Biochemist: The target is an archaeal plasmid stabilization protein, or possibly one domain of it: MYKLLIRVKLSKELRKLNKKNHVLFEAIFKKADEICINPQHYKNLNYPLNKYKRVHIDSNFVLCFSVDEKAQTVTLVKLAHHKDAY

The starting nanobody is: QLQLVESGGGLVQPGGSLRLSCEASGFDLEFFHMGWYRQAPGKQRELVAFITVGGSTNYADSVKGRFTISRDNAKNTVYLQMNSLRPEDTAIYYCATGGGVVEDDGVAEDYWGKGTPVTVSS

Folding the sequences together gives this model.
């Protein structure tokens, strides 16, 4: 199982989210657990963002992350509204 | 000052139970995977139990069905319930973080407690 890292900017957003929408907060971390078990299940984005992967959280949000196979880490990078994720 | 402090260890008879606690100060556990490790004299330290930020758990084969890891983020604490204890469970038990919060290209440091001894003997 891969280690979970969270970028500091995202961690601040997630702490606020836990207060305002705890259901979404829990969904993000349930998905993060699934990612850490098998991160290679998820495809990389197209160039130039090809070091990143993304996954939907409910119908409204997209979670962006990266995988480091040597370090065995998953890094959560960004949470974006589906409309803004383009 | 960032600390993990284990408590709840001691001497117990075979078949007995103990509940270990690991309380964090100086940081919040909610964004950390957490683990319990043990080291018996003359042996390498081994992972005993692991709990993710999302609440998923994993156990060493030697303790499955007997030990339960849990977390209470409101109390900033992780627990290890140890049932049906055996002499081979005798060790110093450590809690430690896994992962965490990083700057853009930083590396998270693992934090370790100083350990709490557990002795299972008649």
């Amino acid at each position: 199982m891969y280690k979970l890292l969270i970028r500091v900017k995202l961690s601040k957003e997630l702490r606020k989210l836990n207060k305002k929408n705890h259901v979404l907060f829990e969904a993000i971390f349930k998905k993060a657990d699934e990612i850490c078990i098998n991160p290679q299940h998820y495809k990389n984005l197209n160039y130039p963002l090809n070091k990143y992967k993304r996954v939907h959280i409910d119908s409204n949000f997209v979670l962006c992350f990266s995988v480091d196979e040597k370090a065995q880490t998953v890094t959560l990078v960004k949470l974006a509204h589906h409309k803004d994720a383009y | 000052q960032l600390q993990l402090v284990e408590s709840g260890g001691g001497l117990v008879q075979p078949g007995g139970s103990l509940r270990l606690s690991c309380e964090a100060s100086g940081f919040d556990l909610e964004f950390f995977h957490m683990g319990w490790y043990r080291q018996a004299p003359g042996k390498q330290r081994e992972l005993v139990a692991f709990i993710t930020v999302g609440g998923s758990t994993n156990y060493a084969d030697s303790v499955k069905g007997r030990f339960t890891i849990s977390r209470d983020n409101a109390k900033n604490t992780v627990y290890l319930q140890m049932n049906s204890l055996r002499p081979e469970d005798t060790a110093i038990y450590y809690c430690a973080t896994g992962g965490g919060v990083v700057e853009d290209d930083g590396v998270a440091e693992d934090y370790w407690g100083k350990g709490t001894p557990v002795t299972v003997s008649s």

With each chain numbered sequentially, where do they meet?

Structural biologist: The binder's CDR3 pairs backbone to backbone with the target strand around Leu4 and Ile6. In CDR1, Phe31 nestles among the target's Ile6, Ser11, Leu14, Arg15, Phe25 and Phe29, while CDR2 reaches Phe29 and Asp33 on a target helix. These structures and all the binding changes are computed predictions, not observations.

Biochemist: What does G99Y do in the first round?

Structural biologist: Gly99 in CDR3 lightly brushes the target's Lys3, Leu4 and Leu5. The variant is predicted to bind more weakly, so glycine stays. No reliable pose emerges, but a ring may crowd the paired strands.

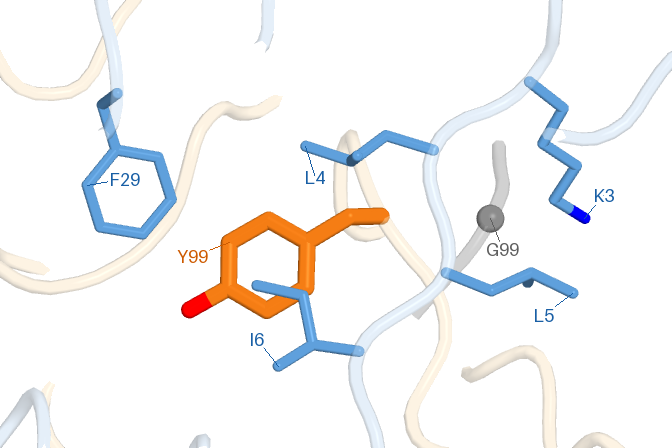
G99Y beside target Lys3, Leu4 and Leu5, with the old residue gray, the new one orange and target residues blue. These views use one predicted model apiece and draw its polar contacts as dashes; the description keeps to bonds found in a majority of the models.

Biochemist: And L29F?

Structural biologist: Leu29 in CDR1 has no consistent target contact. Phenylalanine is predicted to improve binding and joins the best design so far. It makes no consistent contact either, and the binder's Glu30 loses its salt bridge to target Arg15. The contacts don't explain the gain, though the ring might support the loop internally.

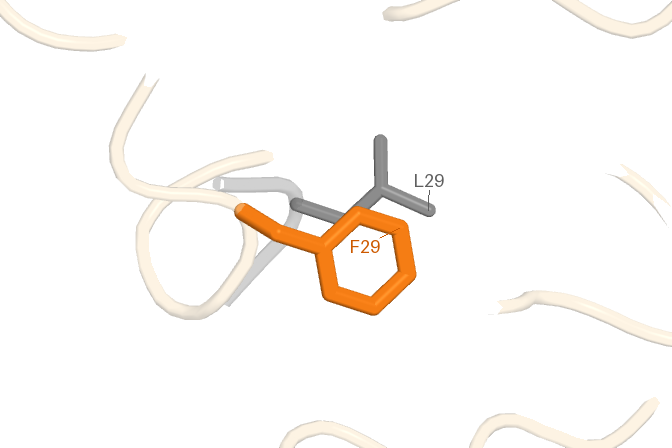
L29F, with no target residue close enough to draw.

Biochemist: What about D28S, next door?

Structural biologist: Asp28 forms a salt bridge with target Arg15. Predicted binding is about the same, and aspartate stays. Serine hydrogen-bonds to that arginine while the binder's Glu30 regains its bridge, which may compensate.

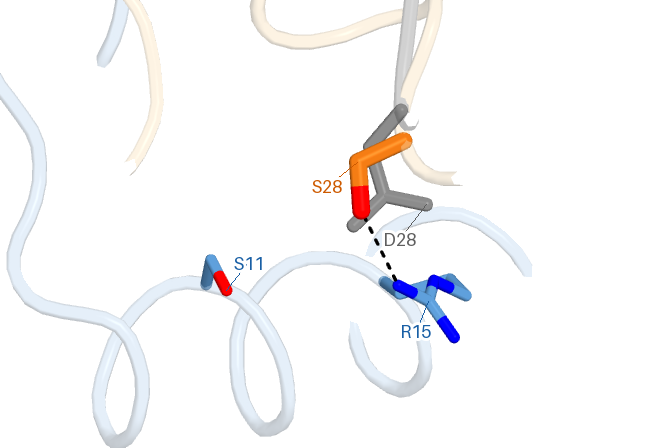
D28S with target Ser11 and Arg15.

Biochemist: How does D104M fare?

Structural biologist: Asp104 in CDR3 makes a backbone hydrogen bond to target Arg7. Methionine is predicted to impair binding severely and is dropped. The resulting pose is uncertain, but an acidic residue may suit the arginine's surroundings better than a greasy one.

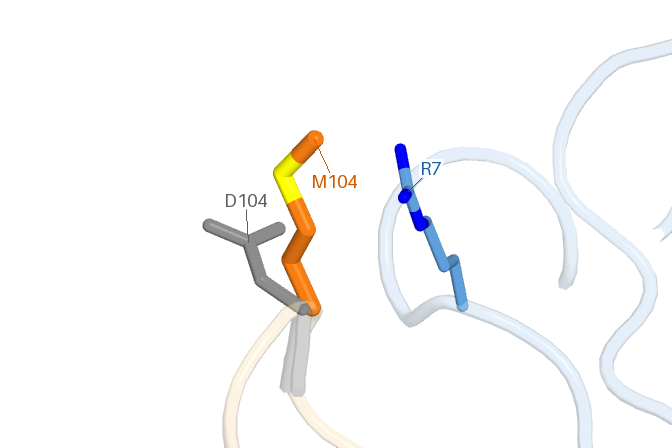
D104M with target Arg7.

Biochemist: And its neighbor, with D105G?

Structural biologist: Asp105 only grazes target Arg7. The mutation is predicted to be harmless, but isn't kept. Glycine grazes it too, while the binder's Asp104 gains a salt bridge to Arg7 and its Gly54 a backbone hydrogen bond to target Lys30. The Asp105 side chain seems dispensable.

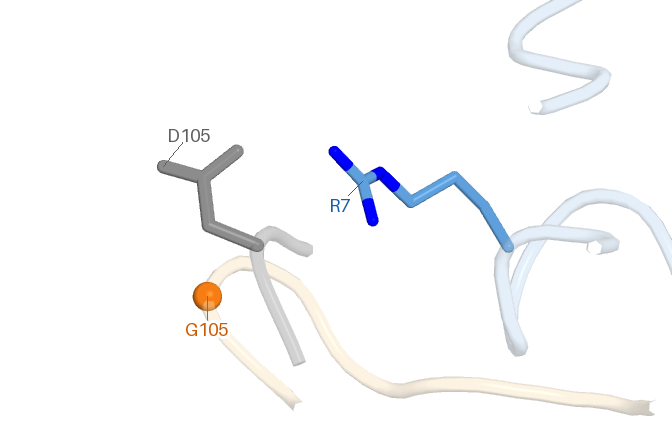
D105G with target Arg7.

Biochemist: What happens with E30I in CDR1?

Structural biologist: Glu30 now just skims the target's Arg15 and Phe25. The variant is predicted to bind far more tightly and becomes the best design so far. Isoleucine lightly touches target Asn18 and Phe25. A nonpolar side chain probably suits the aromatic ring better than a charge does, although such light contacts don't fully explain so large a gain.

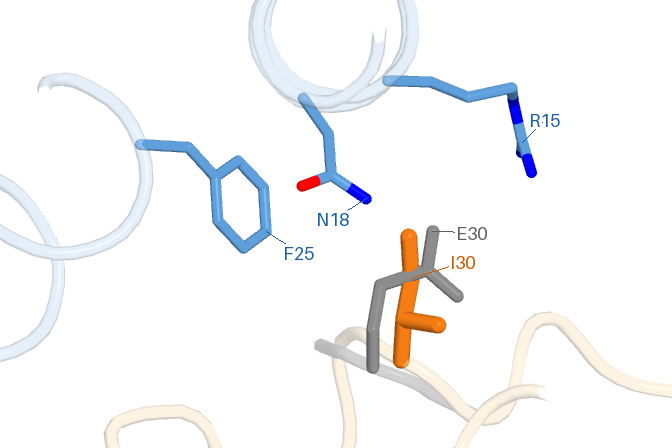
E30I with target Arg15, Asn18 and Phe25.

Biochemist: What about V102L?

Structural biologist: Val102 in CDR3 rests against target Leu5, and its backbone hydrogen-bonds to those of Ile6 and Val8. Predicted binding is weaker, so valine stays. Leucine keeps the same contacts, but lacks valine's branch at the beta carbon, which may help hold a strand shape.

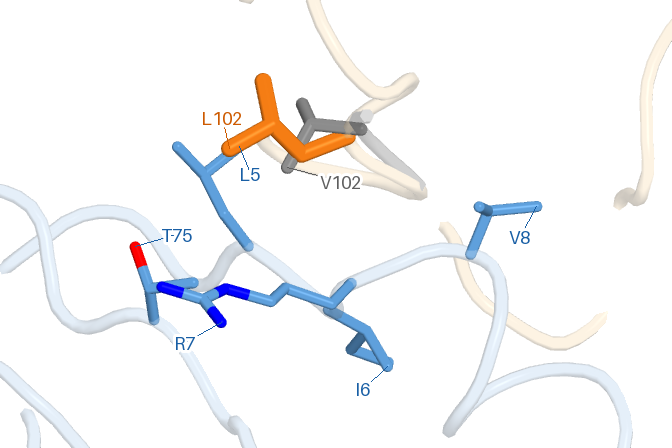
V102L with target Leu5, Ile6, Arg7 and Val8.

Biochemist: And G54R in CDR2?

Structural biologist: Gly54 makes glancing contact with the target's Phe29 and Asp33. Arginine is predicted to be very harmful and is discarded. There is no dependable pose to inspect, but a long side chain may not fit so near the helix.

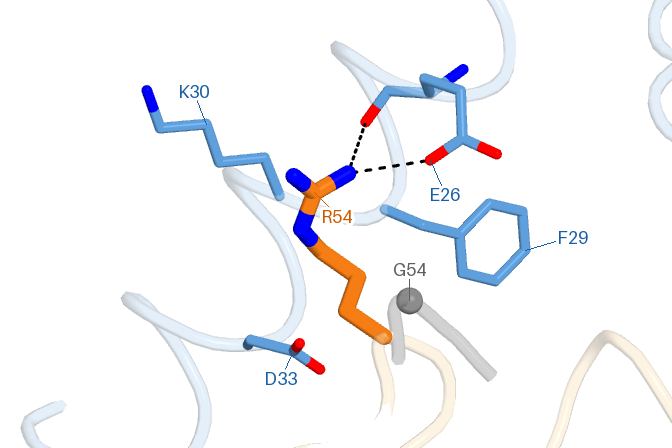
G54R with target Glu26, Phe29, Lys30 and Asp33.

Biochemist: What does T52H do in that loop?

Structural biologist: Thr52 sits against target Asp33 and hydrogen-bonds to it. Histidine is predicted to diminish binding, so threonine remains. The ring contacts target Met1 and Asp33 without the hydrogen bond, suggesting that packing cannot replace a well-placed hydroxyl.

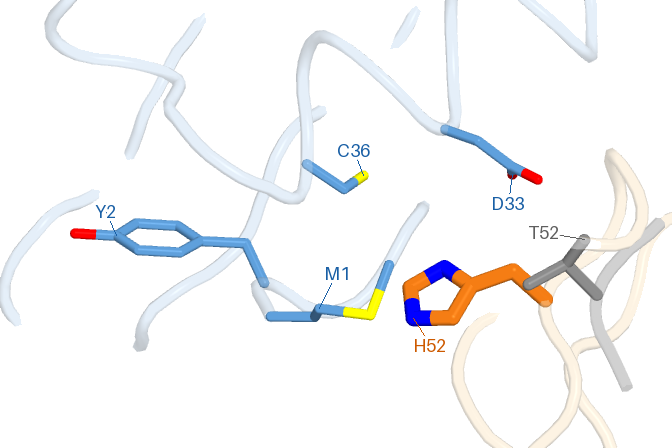
T52H with target Met1, Tyr2 and Asp33.

Biochemist: How about V101Y?

Structural biologist: Val101 in CDR3 lies against the target's Val8 and Ser11. Predicted binding is much weaker, and the mutation is dropped. Tyrosine keeps Ser11 but loses Val8. The binder's Asp28, Phe32 and Phe50 gain packing against target Arg15, Ile6 and Met1, respectively, so the bulky ring may shift the interface into a poorer fit.

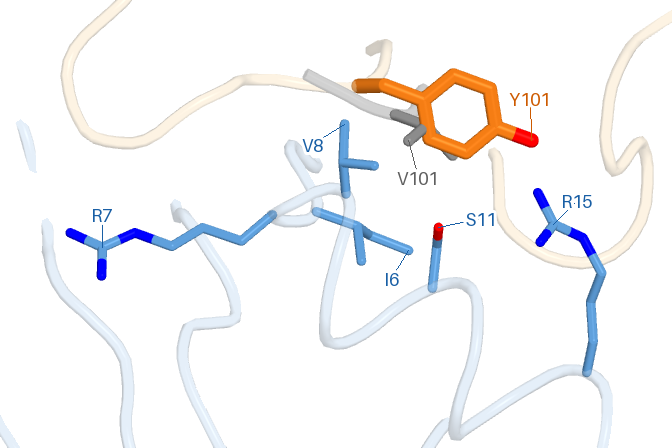
V101Y with target Ile6, Val8, Ser11 and Arg15.

Biochemist: What does G99Y do with L29F/E30I in place?

Structural biologist: Gly99 still brushes target Lys3, Leu4 and Leu5. This variant is predicted to bind far more weakly than the best design so far, so glycine stays. Its pose is again uncertain, and crowding remains a plausible cause.

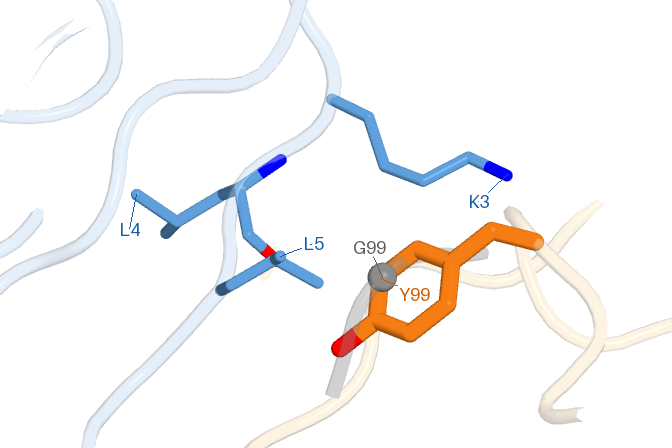
G99Y laid onto the earlier design's pose, with target Lys3, Leu4 and Leu5.

Biochemist: And H33K?

Structural biologist: The binder's His33, in CDR1, leans on target Leu4. Lysine is predicted to boost binding and enters the best design so far. It has no persistent target contact, though the binder's Phe50 now meets target Met1. Longer-range attraction to the target's Asp33 is conceivable, but no salt bridge appears.

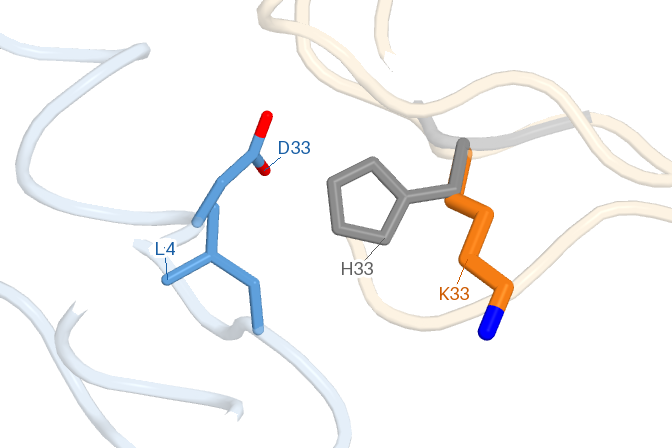
H33K with target Leu4 and Asp33.

Biochemist: How does V102L fare on this background?

Structural biologist: Val102 still contacts target Leu5 and pairs with Ile6 and Val8. Leucine is predicted to impair binding greatly and is left out. The backbone pairing disappears, leaving faint contact with target Ile6 and Ser11. The binder's Ile30 gains contact with target Arg15, while its Thr52 loses target Met1. Again, leucine may support the strand poorly.

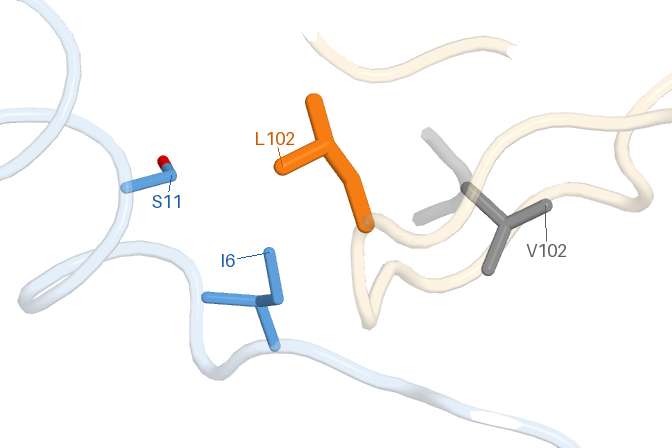
V102L with the old binder laid onto the new pose, beside target Ile6 and Ser11.

Biochemist: And D105G in this setting?

Structural biologist: Asp105 now has no lasting target contact. Predicted binding is essentially unchanged, and aspartate stays. Glycine makes no lasting contact either, although the binder's Ile30 picks up target Arg15. The position appears peripheral.

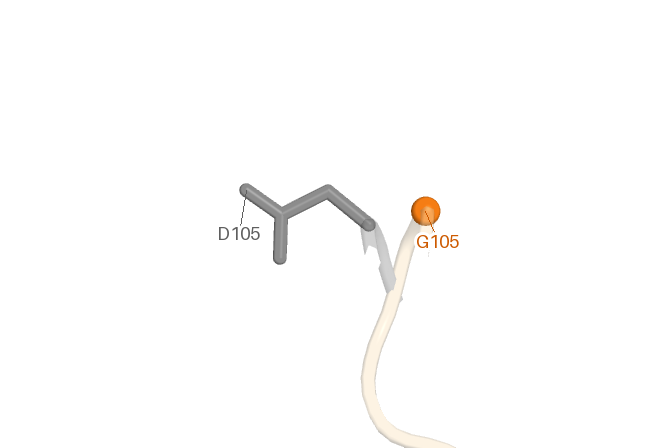
D105G, with no target residue near enough to show.

Biochemist: What about V102I?

Structural biologist: Valine has the same packing against target Leu5 and backbone bonds to Ile6 and Val8. Isoleucine is predicted to be harmless, with no clear gain, so valine remains. All those contacts survive. Since isoleucine and leucine are the same size, beta branching probably matters more here than volume.

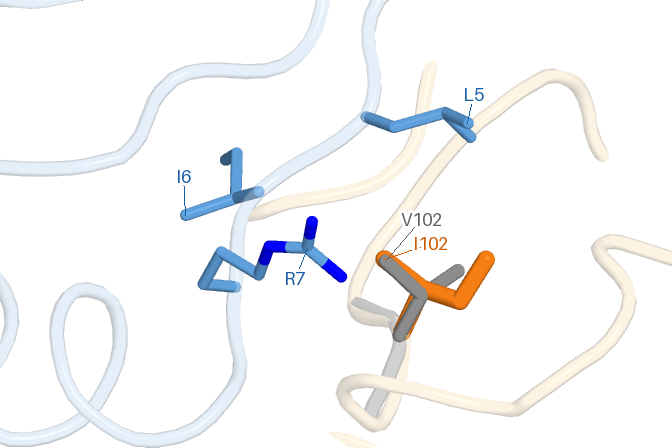
V102I with target Leu5, Ile6 and Arg7.

Biochemist: What comes of V53L?

Structural biologist: Val53 in CDR2 presses against target Phe29. The variant is predicted to bind more weakly and is set aside. Leucine meets the same ring, so the contacts offer no explanation; its extra length may fit less comfortably.

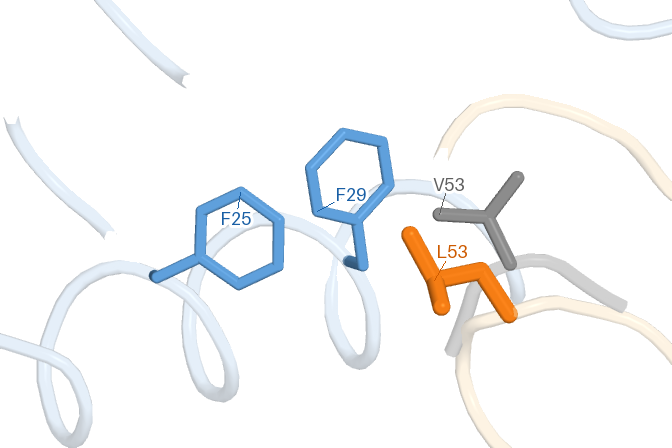
V53L with target Phe25 and Phe29.

Biochemist: And D110E?

Structural biologist: Asp110 in CDR3 forms a salt bridge with target Lys3. Predicted binding is about the same, and aspartate is retained. Glutamate has no stable target contact, suggesting that this bridge contributes little.

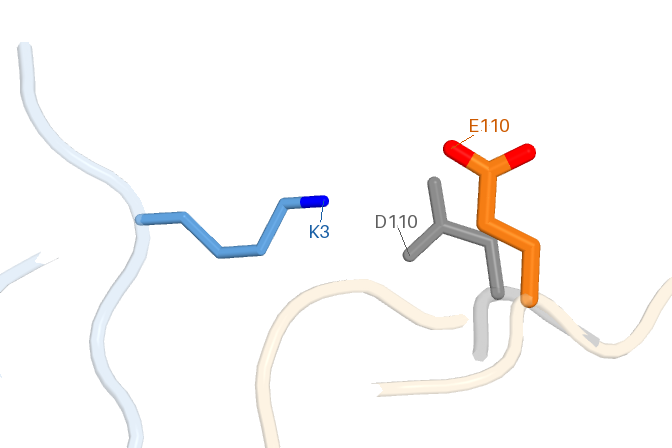
D110E with target Lys3.

Biochemist: Which design is best overall?

Structural biologist: L29F/E30I/H33K, which is predicted to bind far more tightly than the start and has a confidently modelled interface: QLQLVESGGGLVQPGGSLRLSCEASGFDFIFFKMGWYRQAPGKQRELVAFITVGGSTNYADSVKGRFTISRDNAKNTVYLQMNSLRPEDTAIYYCATGGGVVEDDGVAEDYWGKGTPVTVSS

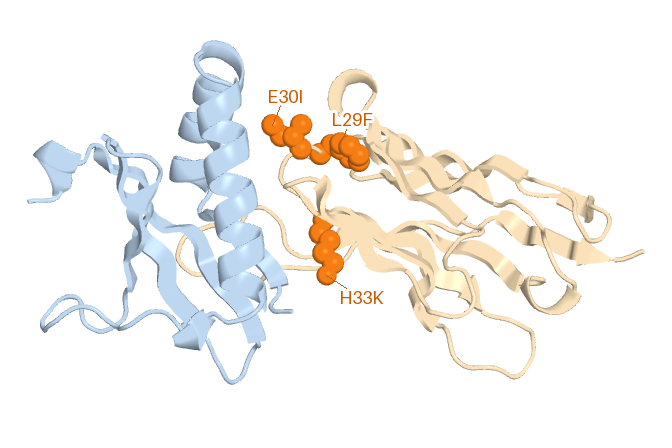
The final complex, with the target pale blue, the binder pale orange and the L29F/E30I/H33K side chains as orange spheres.

Biochemist: So what does this target want from a binder?

Structural biologist: The predictions favor a CDR3 that pairs with the target strand through Gly100 and Val102, with glycine at 99, compact valine at 101 and beta-branched valine or isoleucine at 102. They favor nonpolar cover for the target's Phe25 and Phe29, supplied by the binder's Ile30, Phe31 and Val53, and hydroxyls from Thr52 and Ser56 for target Asp33. The case for Phe31, Ser56 and Gly100 rests on modelled contacts alone.

The binder's Phe29 and Lys33 are predicted to be helpful for less obvious reasons. Its positions 28, 105 and 110 tolerate the substitutions tried, whereas Asp104 seems worth keeping near target Arg7. The predictions argue against tyrosine at 99 or 101, arginine at 54, histidine at 52, methionine at 104, and leucine at 53 or 102.